Engineer: This site asks a helical binder to cover exposed hydrophobic side chains on β-strands while satisfying the polar and charged groups around them. The target is a carboxypeptidase regulatory-like domain-containing protein from Pelistega, possibly a single domain of it.

Target sequence: MRKIYFTSAVLLSAILSACGTVTNLKYKSIDHRKRPQVERVAFNPSDIQKASGEVHLVGRVYLRDSHTNEERVGNNVDVVLNPVSSVSTQWFNEVCRKGKVLIGEVDPLYEHAMDMVKTNSYGQFAFPNVSPGEYYLSTRLYWHDTAPFSGPVEYGGLLAKKVKLVGDAVAIDLNQQDRCPGYYR

Starting 64-residue minibinder: MTIIEQIDEAINELVSEFYFYMDEGNKEKALIALFAIASLLKIRRKLQDPGKTERERIREFMNE

Analyst: All structures and binding changes here are computed, not measured. Each variant is compared with the parent sequence, the best design so far.

Engineer: Is binding gained or reduced with the binder substitutions F18I/R55Q?

Analyst: Sharply reduced, in the prediction. F18 in helix 1 rests against target V58 and A169, whereas isoleucine only grazes V58. In helix 3, Q55 still touches target H112 but loses arginine's hydrogen bond. Either loss could matter.

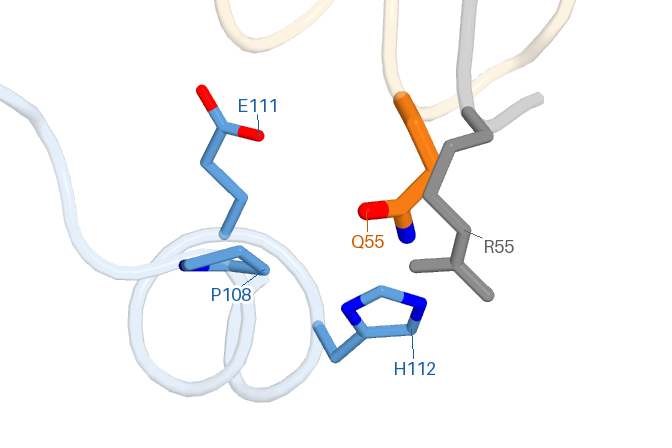
R55Q, old side chain gray and new orange, with target P108, E111 and H112 in blue. Dashes in these pictures mark polar contacts in a single prediction; the text counts only contacts that most of the models share.

Engineer: After E9D/L34K/E64D, how well does it bind?

Analyst: Far less well, by prediction, and no reliable pose emerges. Lysine puts a charge where L34 meets target H56 and V58, a plausible cost. The shorter aspartates might also miss target Y122 and R140.

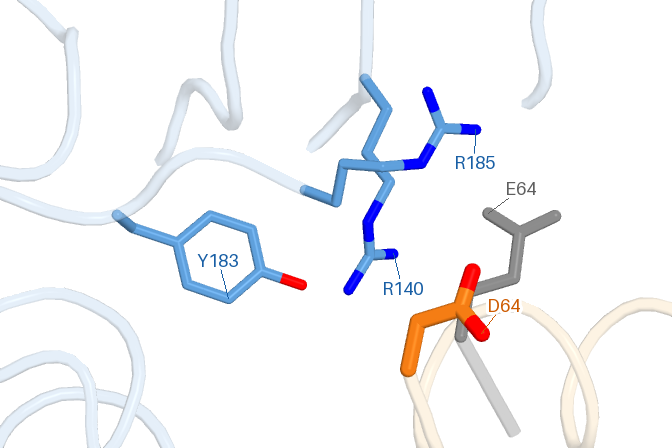
E64D with target R140, Y183 and R185.

Engineer: What does F18Q/R44E do to binding?

Analyst: It greatly weakens predicted binding, and the binder shifts. Q18 leaves the hydrophobic patch to hydrogen-bond with target N120 and Q124, while E44 loses arginine's bond to target N76. The new bonds apparently cannot compensate.

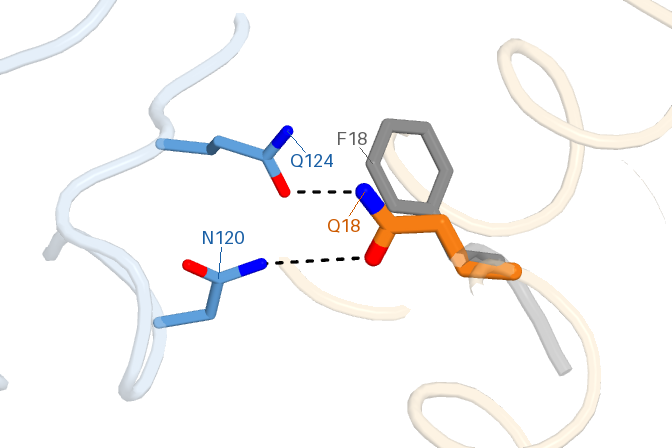
F18Q with target N120 and Q124, the old binder overlaid on the new pose.

Engineer: Is L31I/L41V predicted to improve on the parent sequence?

Analyst: No, it is a large step backward. In helix 2, I31 keeps target D168 but loses H56 and A169. L41 lies against target N120, F125 and A126, a surface valine seems too short to cover.

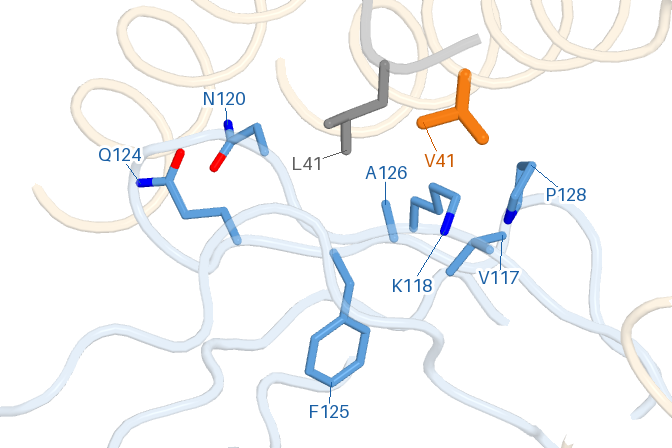
L41V with target N120, F125 and A126.

Engineer: Does binding rise or fall with R44K/E54D/R57Y?

Analyst: It is predicted to fall steeply. K44 trades the hydrogen bond to target N76 for one to the T119 backbone. D54 skims target M116, and Y57 meets both M116 and K118. These contacts do not readily explain so large a drop.

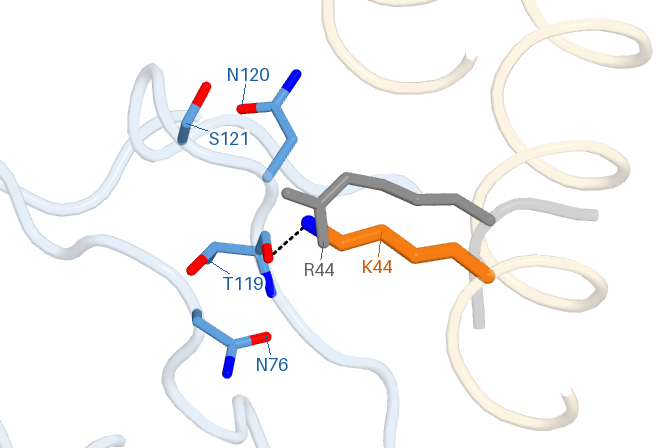
R44K with target N76, T119 and N120.

Engineer: How well does it bind with L34I/M62F?

Analyst: Probably better, the prediction says, so this becomes the parent sequence. I34 keeps target H56 and V58 and adds A169. F62 keeps target M114 but exchanges V106 and Y110 for V80 and W91. A ring plausibly suits that tryptophan, though either substitution may contribute.

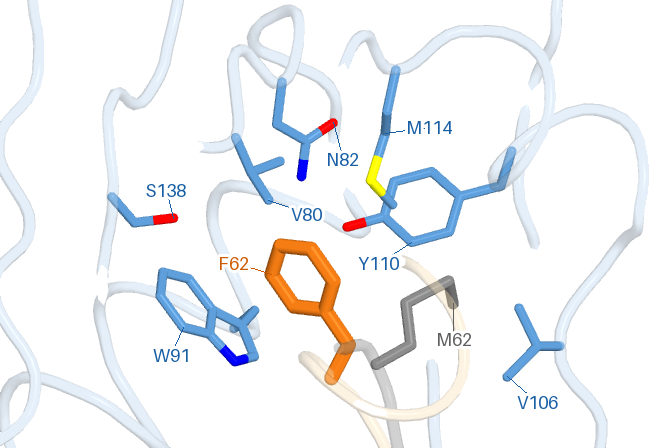
M62F with target V80, W91 and M114.

Engineer: What is the effect of L41V/R57M/F62Y?

Analyst: Modelled binding weakens greatly. V41 loses target F125, and M57 gives up arginine's salt bridge to target D78. Y62 keeps the ring's contacts and adds a hydrogen bond to target N82, without rescuing the variant.

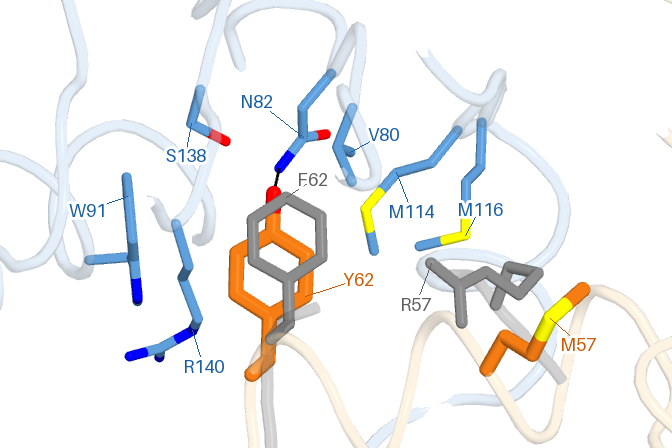
F62Y and R57M with target N82, W91 and M116.

Engineer: Is L41F/R59A expected to be an improvement?

Analyst: No, it is roughly equal, and the parent sequence stays. F41 extends onto target N120 and Q124, while A59 loses the salt bridge to target E111. The effects may cancel, or both may be small.

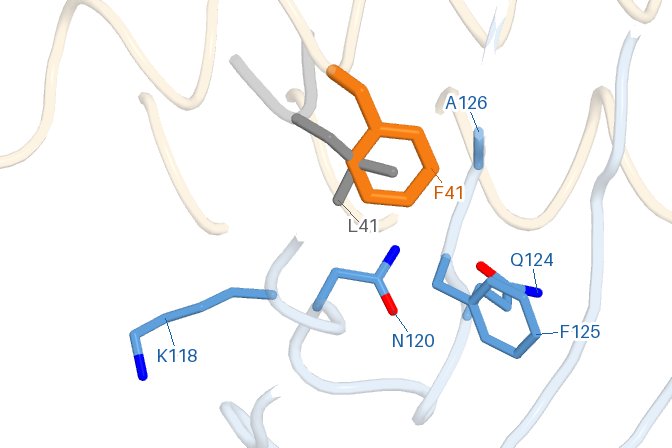
L41F with target N120, Q124 and F125.

Engineer: Is binding gained or reduced with E9M/F18Y?

Analyst: Predicted binding is much reduced. M9 loses glutamate's hydrogen bond to target Y122. Y18 keeps target V58 and A171 but loses A169, perhaps because a hydroxyl fits poorly on this nonpolar patch.

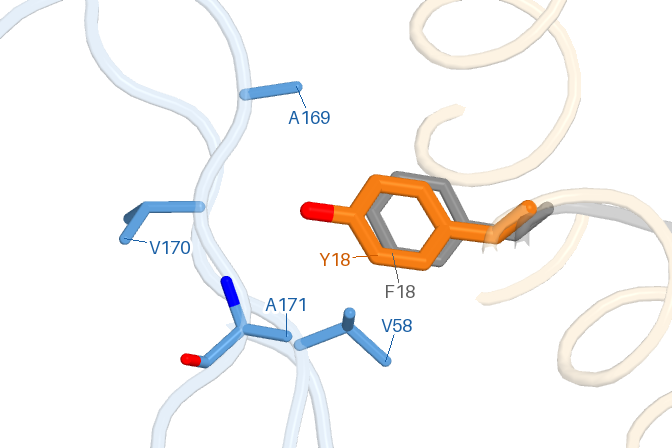
F18Y with target V58, A169 and A171.

Engineer: After D8E/F62Y, how well does it bind?

Analyst: Much less well, by prediction, with no dependable placement. D8 hydrogen-bonds to the side chain and backbone of target S121, a geometry that an extra methylene could upset. Tyrosine's hydroxyl near target W91 could also be responsible.

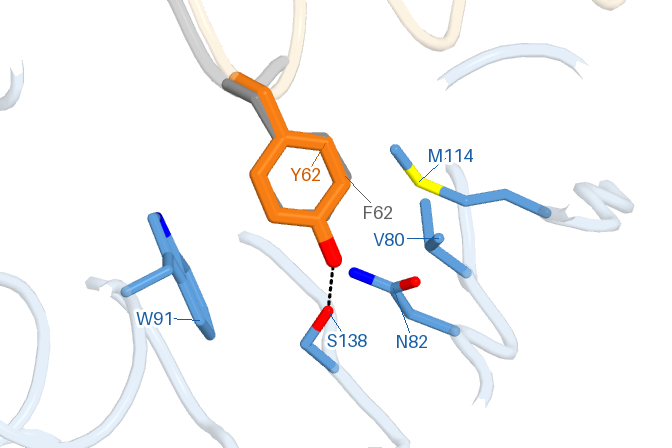
F62Y with target V80, N82 and W91.

Engineer: What does V15T/Y19K/E54W do?

Analyst: It severely weakens computed binding. T15 only brushes target Q124, and K19 leaves target A171. W54 reaches target M114 but forfeits a hydrogen bond to the M116 backbone. Lost packing along helix 1 may be part of the cost.

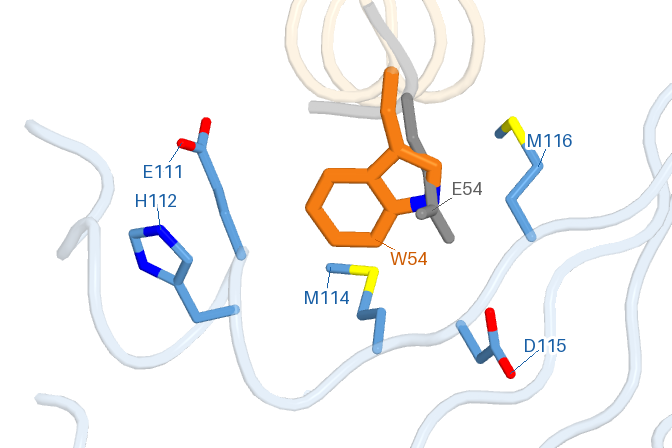
E54W with target M114, D115 and M116.

Engineer: Is L41W/R44L/I58M predicted to beat the parent sequence?

Analyst: No, it is a step backward. W41 covers more of the target strands and M58 adds target E111, but L44 cannot hydrogen-bond to target N76. Broader packing does not guarantee a gain.

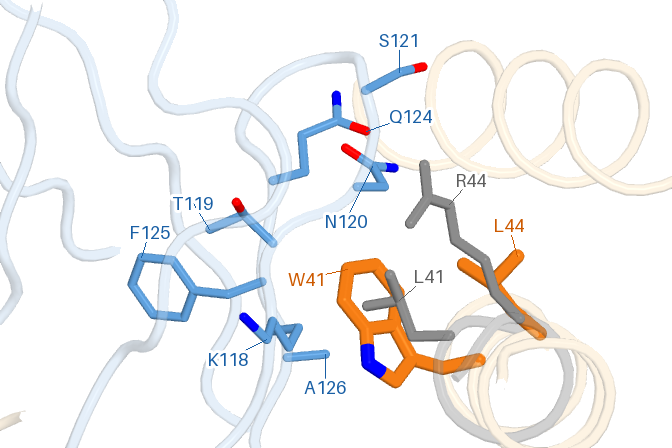
L41W and R44L with target T119, N120 and Q124.

Engineer: Does binding rise or fall with Y19F/E54K/E64Q?

Analyst: It is predicted to rise, and all three substitutions enter the parent sequence. F19 touches target V58 as well as A171. K54 turns a like-charge pairing with target D115 into a salt bridge, while Q64 rests on target R140 without its former salt bridge. Charge matching at D115 is a plausible reason, but it is not isolated.

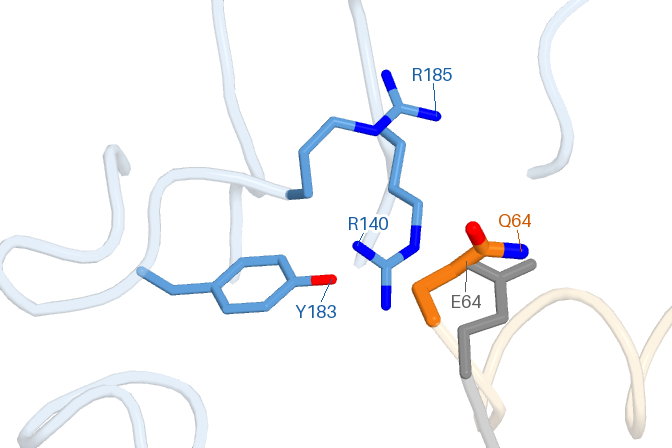
E64Q with target R140, Y183 and R185.

Engineer: How well does it bind after E28K/F35N/R55Q?

Analyst: About as well as before, by prediction, so nothing carries forward. Position 28 has no lasting target contact either way. N35 swaps packing against target P128 and N129 for a hydrogen bond to N129. Q55 loses a salt bridge to target E111 but still touches H112.

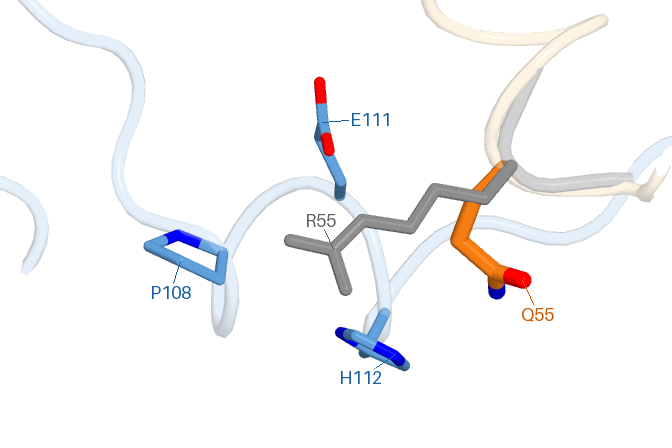
R55Q with target P108, E111 and H112.

Engineer: What does L31I/K54E/F61H do to binding?

Analyst: It weakens predicted binding. I31 settles against target H56, but E54 again puts an acid beside target D115. H61 gains a hydrogen bond to target S138 while losing M116 and L158. Repulsion and reduced hydrophobic cover are both likely costs.

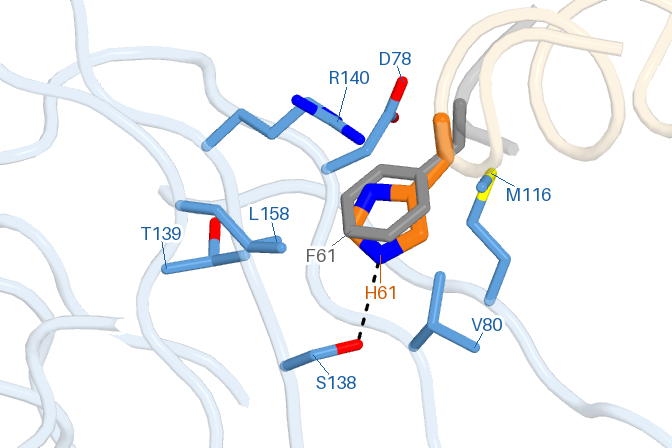
F61H with target M116, S138 and L158.

Engineer: Is T2S/F62M/Q64E expected to be an improvement?

Analyst: No, a setback. Position 2 stays off the interface. M62 leaves target V80 and W91 for V106 and E111, while E64 regains the salt bridge to target R140. Together with L34I/M62F, this suggests the phenyl ring matters.

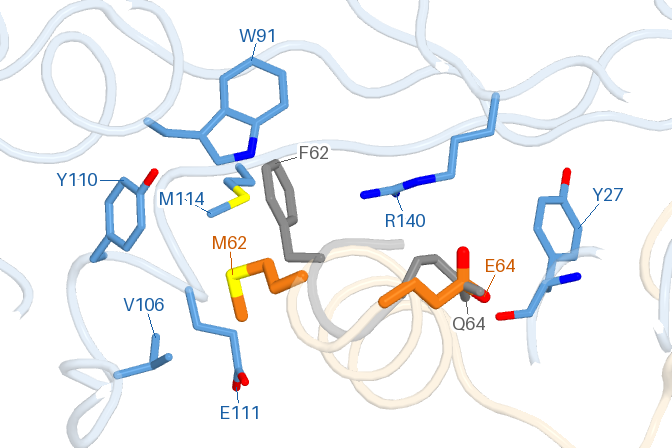
F62M and Q64E with target W91, V106 and R140.

Engineer: Is binding gained or reduced with E13K/F35N?

Analyst: Neither; predicted binding is about unchanged, and the parent sequence stays. Position 13 makes no stable target contact, and N35 again replaces ring packing with a hydrogen bond to target N129. That loop seems to accept either chemistry.

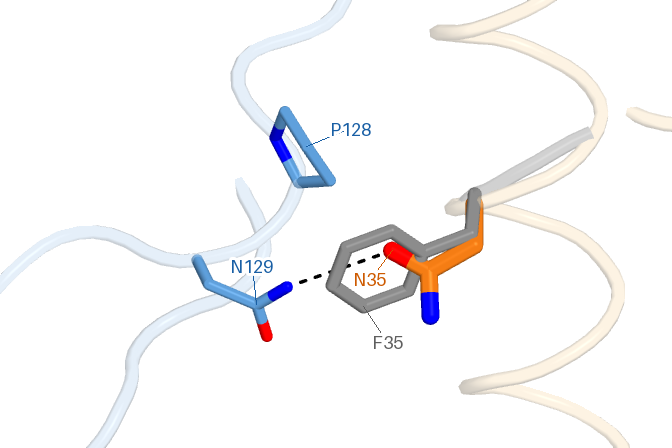
F35N with target P128 and N129.

Engineer: Which design comes out best overall?

Analyst: The predictions favor the starting binder with L34I/M62F and Y19F/E54K/E64Q, whose interface is confidently modelled.

Final sequence: MTIIEQIDEAINELVSEFFFYMDEGNKEKALIAIFAIASLLKIRRKLQDPGKTKRERIREFFNQ

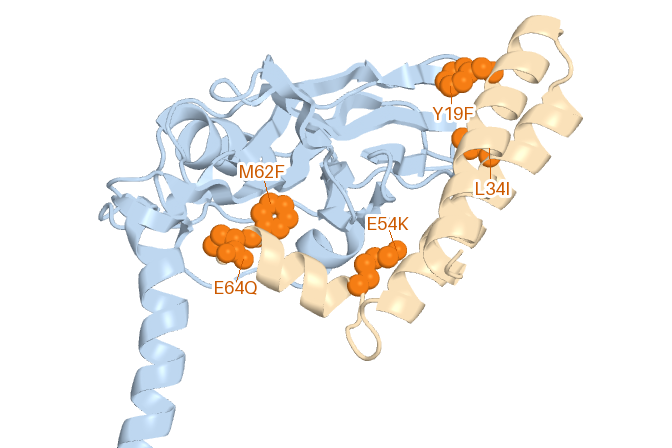
The final complex, target pale blue and binder pale orange, with side chains that differ from the start as orange spheres.

Engineer: What does this target want from a binder?

Analyst: The predictions favor hydrophobic cover on two patches. Binder F18, F19 and I34 gather around target V58, while binder F61 and F62 cover the region around target V80, W91 and M116. Between them, binder position 41 suits leucine and seems to tolerate phenylalanine.

They also favor keeping the hydrogen bonds from binder D8, E9 and R44 to target S121, Y122 and N76, respectively, and placing positive binder K54 and R57 opposite target D115 and D78. Binder positions 13, 28, 35 and 55 look more forgiving.

The disfavored variants suggest avoiding replacements for F18, a charge at 34, valine at 41, an acid at 54, histidine at 61, and tyrosine or methionine at 62. Because every variant combines substitutions, each preference remains an inference.